# A minibinder against a folate pathway pyrophosphokinase

The target was 2-amino-4-hydroxy-6-hydroxymethyldihydropteridine pyrophosphokinase: MNRVWLAVGSNLAAPLLQVQAALDALAKLPQTRLVATSSFWRTPPYGPADQPDYLNAAVALDSELTPEALLNHTQRIELEQGRVRKDHRWGPRTLDLDIMLFGNQTLNTPRLIVPHYDIHNRAFMLVPLLEIAPDITFPDGRRASDMLARLDSGAIQPW

The starting design was a helical minibinder of 63 residues: MSVREAMERVLRELIARGNEEARLAWRLVQRIGPTPRNIALILESLEEVEDEELRAFARRARQ

Computed backbone of the complex, before any changes:
Amino acid sequence: MNRVWLAVGSNLAAPLLQVQAALDALAKLPQTRLVATSSFWRTPPYGPADQPDYLNAAVALDSELTPEALLNHTQRIELEQGRVRKDHRWGPRTLDLDIMLFGNQTLNTPRLIVPHYDIHNRAFMLVPLLEIAPDITFPDGRRASDMLARLDSGAIQPW
Amino acid sequence: MSVREAMERVLRELIARGNEEARLAWRLVQRIGPTPRNIALILESLEEVEDEELRAFARRARQ
């Protein structure tokens, strides 16, 4: 049994409903229990493209799945829920489920880097995570609160 | 009848008919609470769902 921390992001036309559907799908995963969900947060789009604001949240799971088995499920959910656009010119990602932490493991495989390799630069991951895990530390001893303190999170607001 | 009450009635009716988008909206109401602000956010989302009956209701309710 491992505690898993996921980041959820959506900029779909109805992001509140898409995230709710993703949460329902996560709660139904085998060998897995949904333990906690953060509030929903509004984040300006990252990067130069003109896109809708993102809805970001964090989720805590307790799971007996392996990291790769969980990744297979999160990728399946992303595909099932993120492919509603009809135009052949696909725009920005519509649903993201990212593994931030998997127990106290450090993983670096071709498919999966845990802890998430860029989380220390991503206030939109750290803000929701710290809401539900204010004292969380990483396998190397770093605290998520210290990472967030080095970032500008002023544009992140409650949804 | 309030906007909240009208929405809840429409959602319950559509859930009884097996509408999944209505069921999602209902679960969302339970998660975030039915404050006036949250009702407005949910109605905004409902304008963009696939089900036309929900979209039509949401457009009327936001007027």

The site centred on a target helix bearing L16, L17, Q20, A21, L23 and D24, flanked by the loop residues A13 and A14 and the aromatic F40 and W159. Binder helix 2 lay against the target helix and reached F40, while binder helix 3 met A13, A14, L17 and W159.

All structures and binding outcomes described here were predicted by a model rather than measured. Each step was made on, and compared with, the best design so far, called the reference.

## Step 1: E48Q

The replacement E48Q left predicted binding unchanged. In binder helix 3, glutamate had rested against target A13, and the similarly sized glutamine lay against A14 instead. Among other shifts, binder L24 gained target L17 and binder L41 lost target W159. The charge appeared dispensable, and the starting design remained the reference.

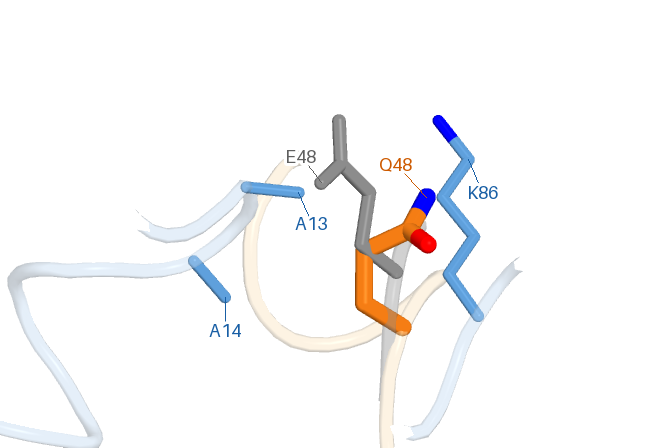
E48Q near target A13, A14 and K86, with the old side chain gray, the new one orange and target residues blue. These views use one predicted model apiece and draw its polar contacts as dashes; only those that persist from model to model count as bonds in the text.

## Step 2: A25L/R27V

With A25L/R27V in helix 2, predicted binding was greatly reduced, and the binder could not be placed reliably. Binder A25 had only grazed target L17, whereas binder R27 had lain against target Q20 and formed a salt bridge with D24. Losing that ion pair or crowding position 25 could each have been responsible.

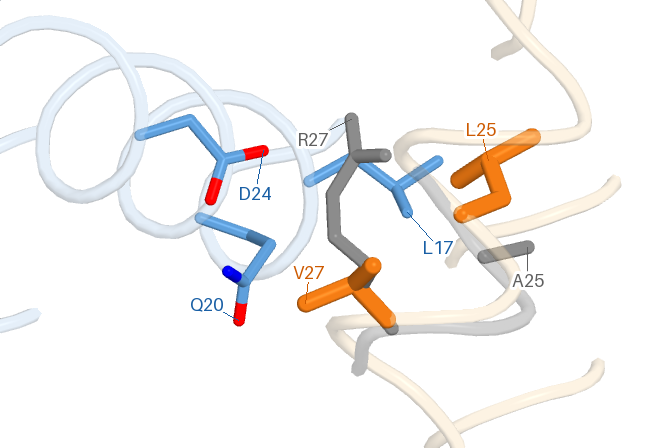
A25L/R27V overlaid on the reference pose, with target L17, Q20 and D24.

## Step 3: L28K

L28K underperformed badly in silico. The helix 2 leucine had covered target L16 and L17, and with lysine no convincing binding mode emerged. A charged group is costly to remove from water, and these hydrocarbon side chains probably offered it no compensation.

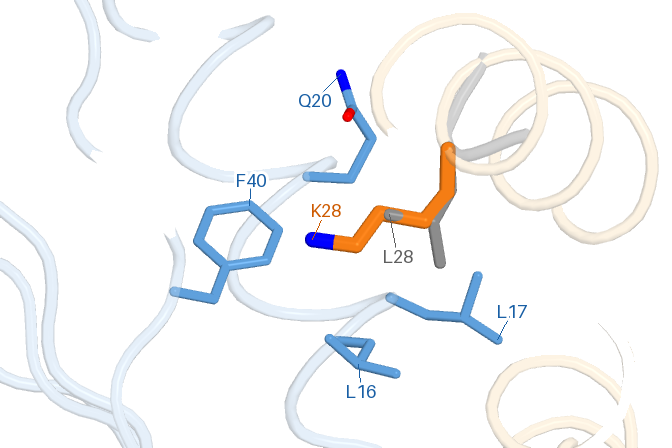
L28K overlaid on the reference pose, with target L16, L17, Q20 and F40.

## Step 4: R37F

The R37F variant was expected to be a much weaker binder. The helix 3 arginine had donated a hydrogen bond to the backbone of target W159, and the variant had no dependable placement. Phenylalanine both removed the donor and introduced a rigid ring, effects this step alone could not separate.

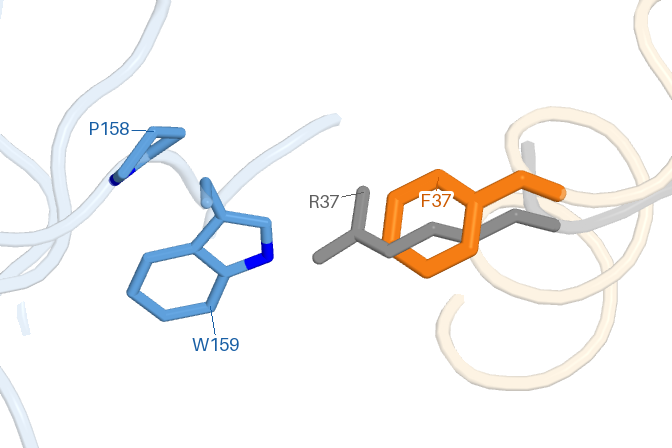
R37F beside target P158 and W159.

## Step 5: R27Y/L28R

The modelled interface deteriorated sharply with R27Y/L28R, leaving the binder's position uncertain. Tyrosine could not reproduce the salt bridge to target D24, and arginine put a charge where leucine had met target L16 and L17. The latter echoed L28K, although either replacement may have contributed.

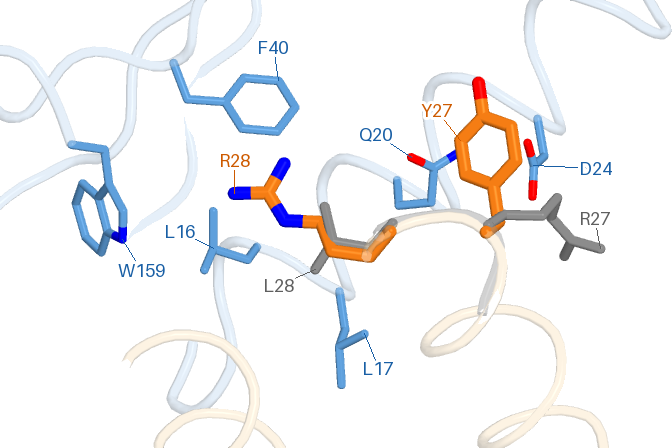
R27Y/L28R overlaid on the reference pose, with target L16, L17, Q20 and D24.

## Step 6: R31H

R31H improved predicted binding. The helix 2 arginine had hydrogen-bonded to target Q20 and touched L23 and F40. Histidine kept the bond and the F40 contact, and settled against target Q20 and T37 in place of L23. Binder L24 also gained target L17. The compact ring plausibly supplied the same polar interaction with less flexibility to lose. This variant became the reference.

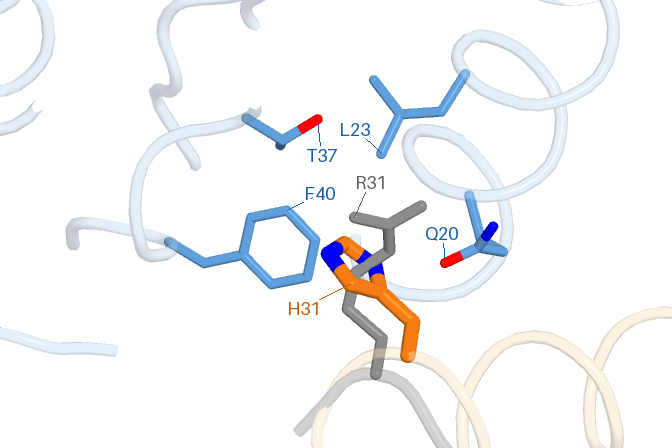
R31H among target Q20, L23, T37 and F40.

## Step 7: S45E

The modelled interface improved with S45E, which was carried forward alongside R31H. In helix 3, serine had touched target A14 and L17. Glutamate extended along target A14, P15, L16 and L17 and hydrogen-bonded to the backbone of L16 and L17. Backbone amides at the start of a helix lack partners within it, so the carboxylate probably served as a cap for the target helix.

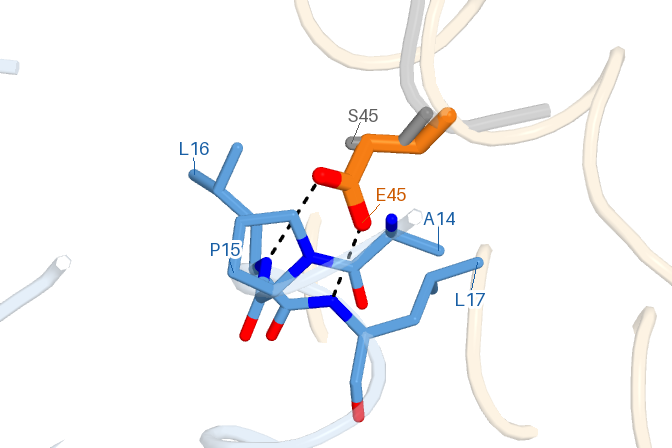
S45E beside target A14, P15, L16 and L17.

## Step 8: E45Y

Predicted binding fell steeply with E45Y, and no trustworthy complex was obtained. Tyrosine removed the carboxylate that had bonded to the backbone of target L16 and L17. Since the small, neutral serine had been tolerated here, the bulk of the ring probably mattered as well.

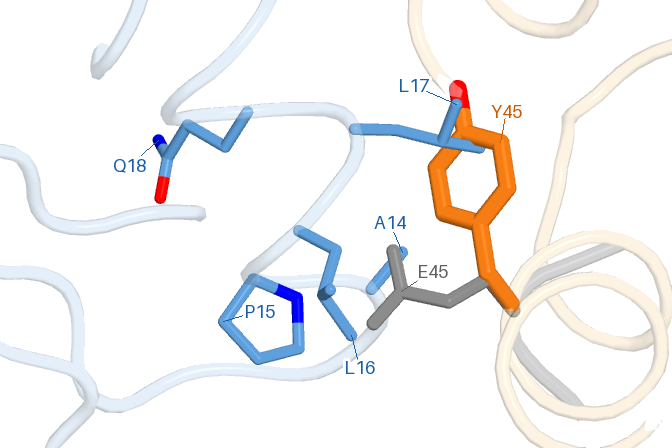
E45Y overlaid on the reference pose, with target A14 through Q18.

## Step 9: R55T

R55T performed on a par with the reference in silico and was not retained. Neither side chain at this helix 4 position engaged the target consistently. Binder R27 lost its contact with target Q20 at no evident cost.

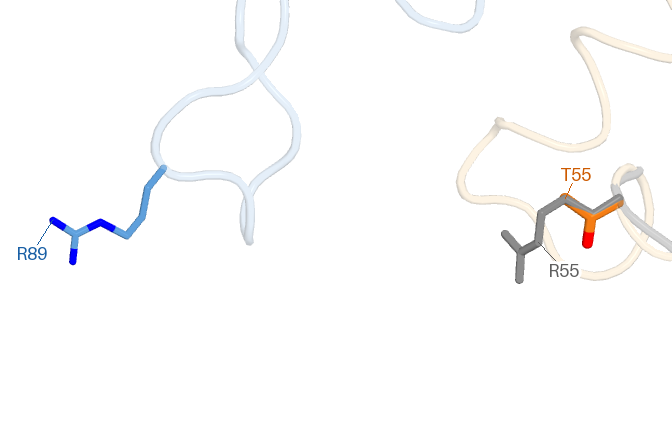
R55T shown with target R89.

## Step 10: H31Y/R37M

H31Y/R37M was expected to give a far weaker binder, and its docking was unresolved. Binder H31 had bonded to target Q20 while fitting against T37 and F40, and binder R37 had bonded to the backbone of target W159. Tyrosine may have been too large for the first niche, or methionine unsuited to the second.

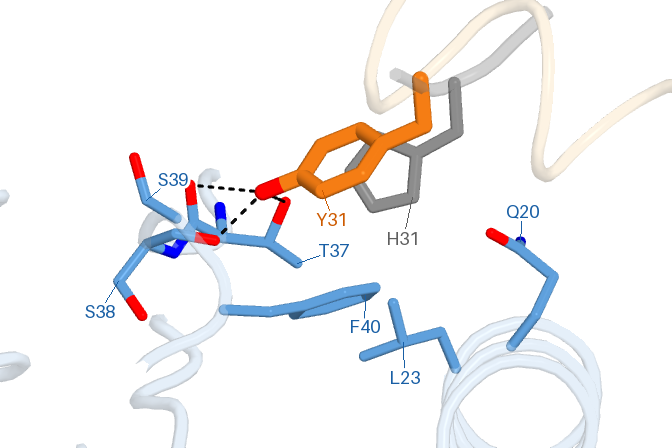
H31Y among target Q20, L23, T37, S38, S39 and F40.

## Step 11: L24M

L24M greatly reduced predicted binding. In helix 2, methionine touched target L17, Q20 and A21, just as leucine had. Elsewhere, binder H31 gained a hydrogen bond to the backbone of target S38, and binder E48 lost target A13. These contacts did not explain so large a decline, though branched leucine may have fitted more snugly than flexible methionine.

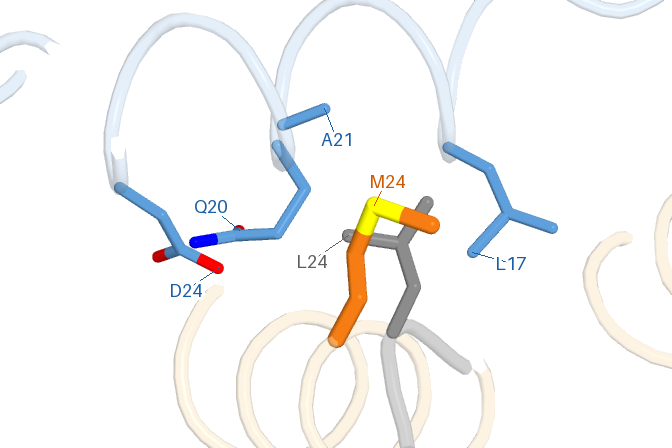
L24M against target L17, Q20, A21 and D24.

## Step 12: L46K

With L46K the modelled interface deteriorated severely, and no reliable arrangement remained. The helix 3 leucine had only brushed target L17, so lost contact was an unlikely explanation. Lysine may instead have disturbed the binder's own packing or brought charge too near the nonpolar patch.

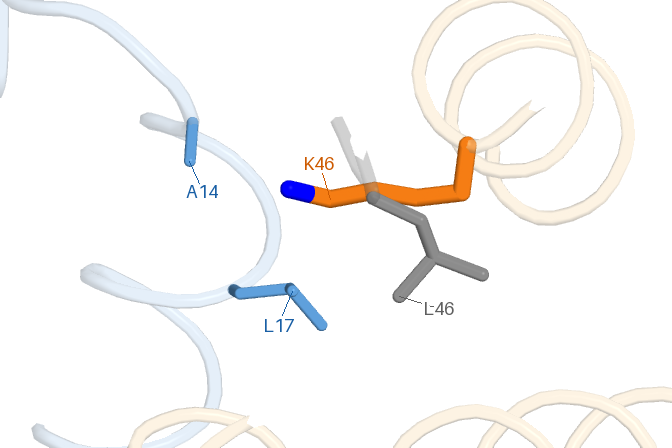
L46K near target A14 and L17.

## Step 13: E50D

Predicted binding was unchanged by E50D, and glutamate stayed. The replacement shortened a binder loop side chain while preserving its charge, and neither form held a persistent contact with the target.

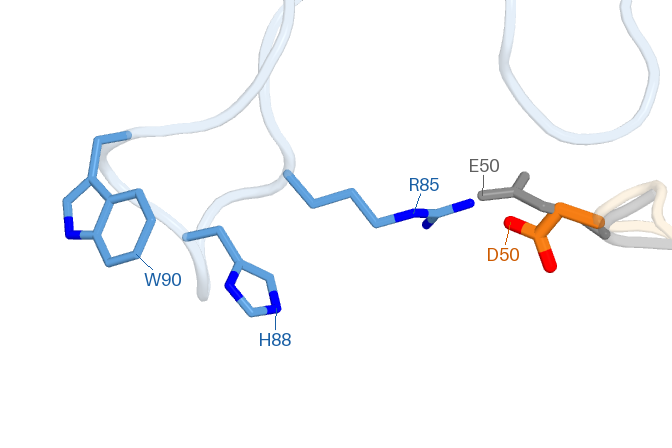
E50D shown with target R85, H88 and W90.

## Step 14: L28F

L28F underperformed the reference by a wide margin in silico. Leucine had nestled against target L16, L17 and Q20, whereas the phenylalanine variant found no well-defined placement. Taken with L28K, this suggested that the position required leucine's size and shape as well as its hydrophobicity.

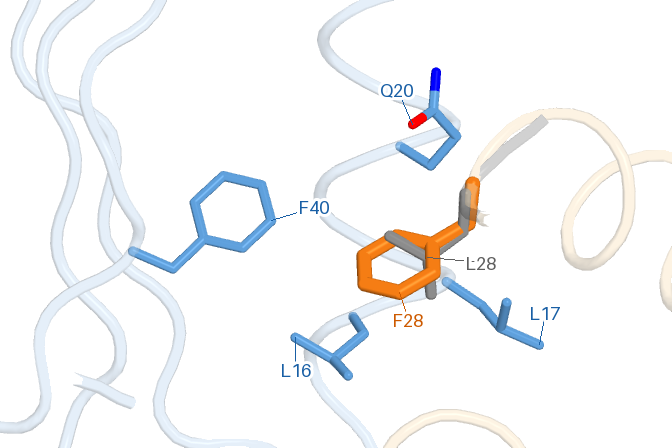
L28F among target L16, L17, Q20 and F40.

## Step 15: R37A

R37A made no appreciable difference to predicted binding and was not adopted. Alanine gave up the hydrogen bond to the backbone of target W159 and formed no lasting contact in its place. The bond therefore seemed dispensable, and the earlier result with R37F more likely reflected the added ring than the missing arginine.

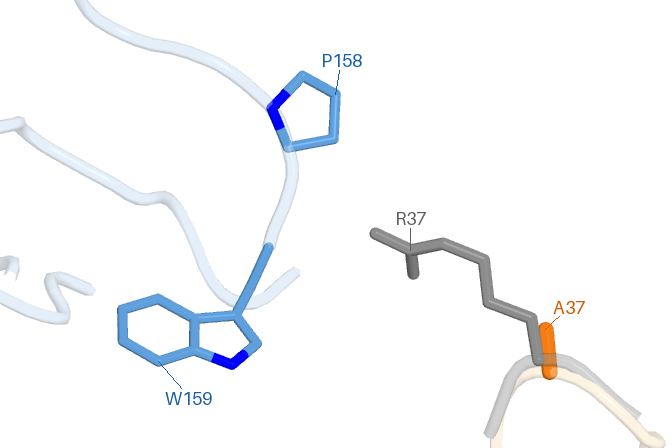
R37A beside target P158 and W159.

## Step 16: I32E/R55Y

I32E/R55Y strongly reduced predicted binding and yielded no credible complex. Binder I32, in helix 2, had lightly touched target F40, while binder R55 had no regular partner. A carboxylate beside that aromatic surface was a plausible cause, especially as position 55 had tolerated threonine, but neither replacement was tested alone.

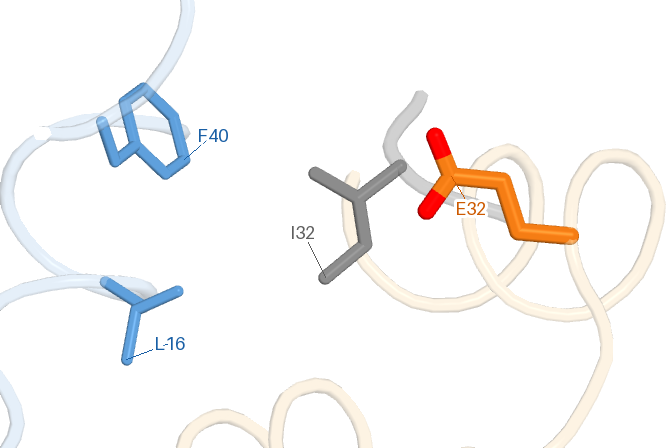
I32E overlaid on the reference pose, with target L16 and F40.

## Step 17: A6E/E48Q

A6E/E48Q outperformed the reference in silico, and both replacements were kept. Position 6, in binder helix 1, had no sustained target contact before or after, and binder Q48 touched target A13 as glutamate had. The contacts thus left the gain unexplained. E48Q alone had been neutral, but in a different background, so neither replacement could take sole credit.

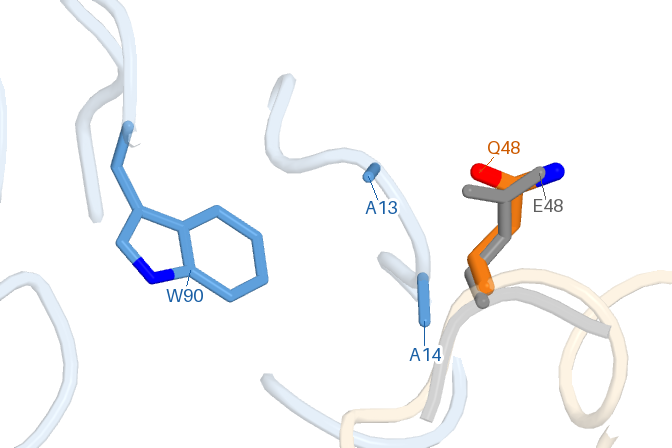
E48Q near target A13, A14 and W90.

## The resulting design

The best design overall carried A6E/R31H/S45E/E48Q: MSVREEMERVLRELIARGNEEARLAWRLVQHIGPTPRNIALILEELEQVEDEELRAFARRARQ

It was expected to be a much stronger binder than the starting design, and its interface was modelled with confidence. In this complex, binder E50 also formed a salt bridge with target R85 and lay against target W90.

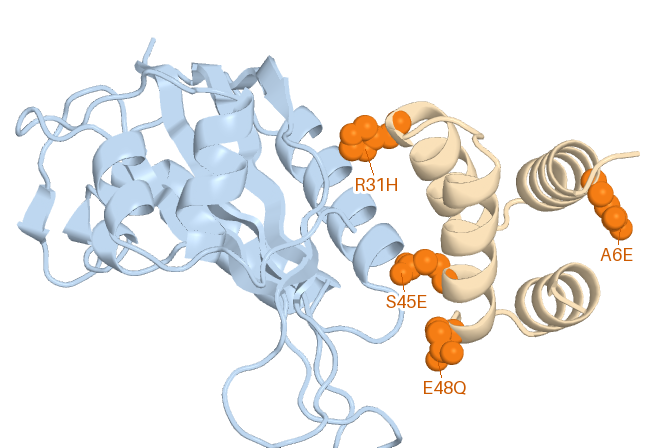
The whole final complex, with the target pale blue, the binder pale orange and side chains that differ from the start as orange spheres.

## What this target wants from a binder

The predictions favored leucines at binder positions 24 and 28, covering target L16, L17, Q20 and A21. Around this centre they favored well-placed polar groups: a compact histidine at binder position 31, bonding to target Q20 beside F40, and a glutamate at 45, meeting the backbone at the start of the target helix. Binder R27, paired with target D24, and binder I32, against target F40, also seemed worth preserving, although both were altered only in double replacements.

The predictions disfavored lysine at binder positions 28 and 46, methionine at 24, phenylalanine at 28 and 37, and tyrosine at 45. The periphery was more forgiving, accepting alanine at 37, glutamine at 48, aspartate at 50 and threonine at 55. At the centre, even the hydrophobic substitutes tried for leucine sharply reduced predicted binding, so shape appeared to matter along with chemical class.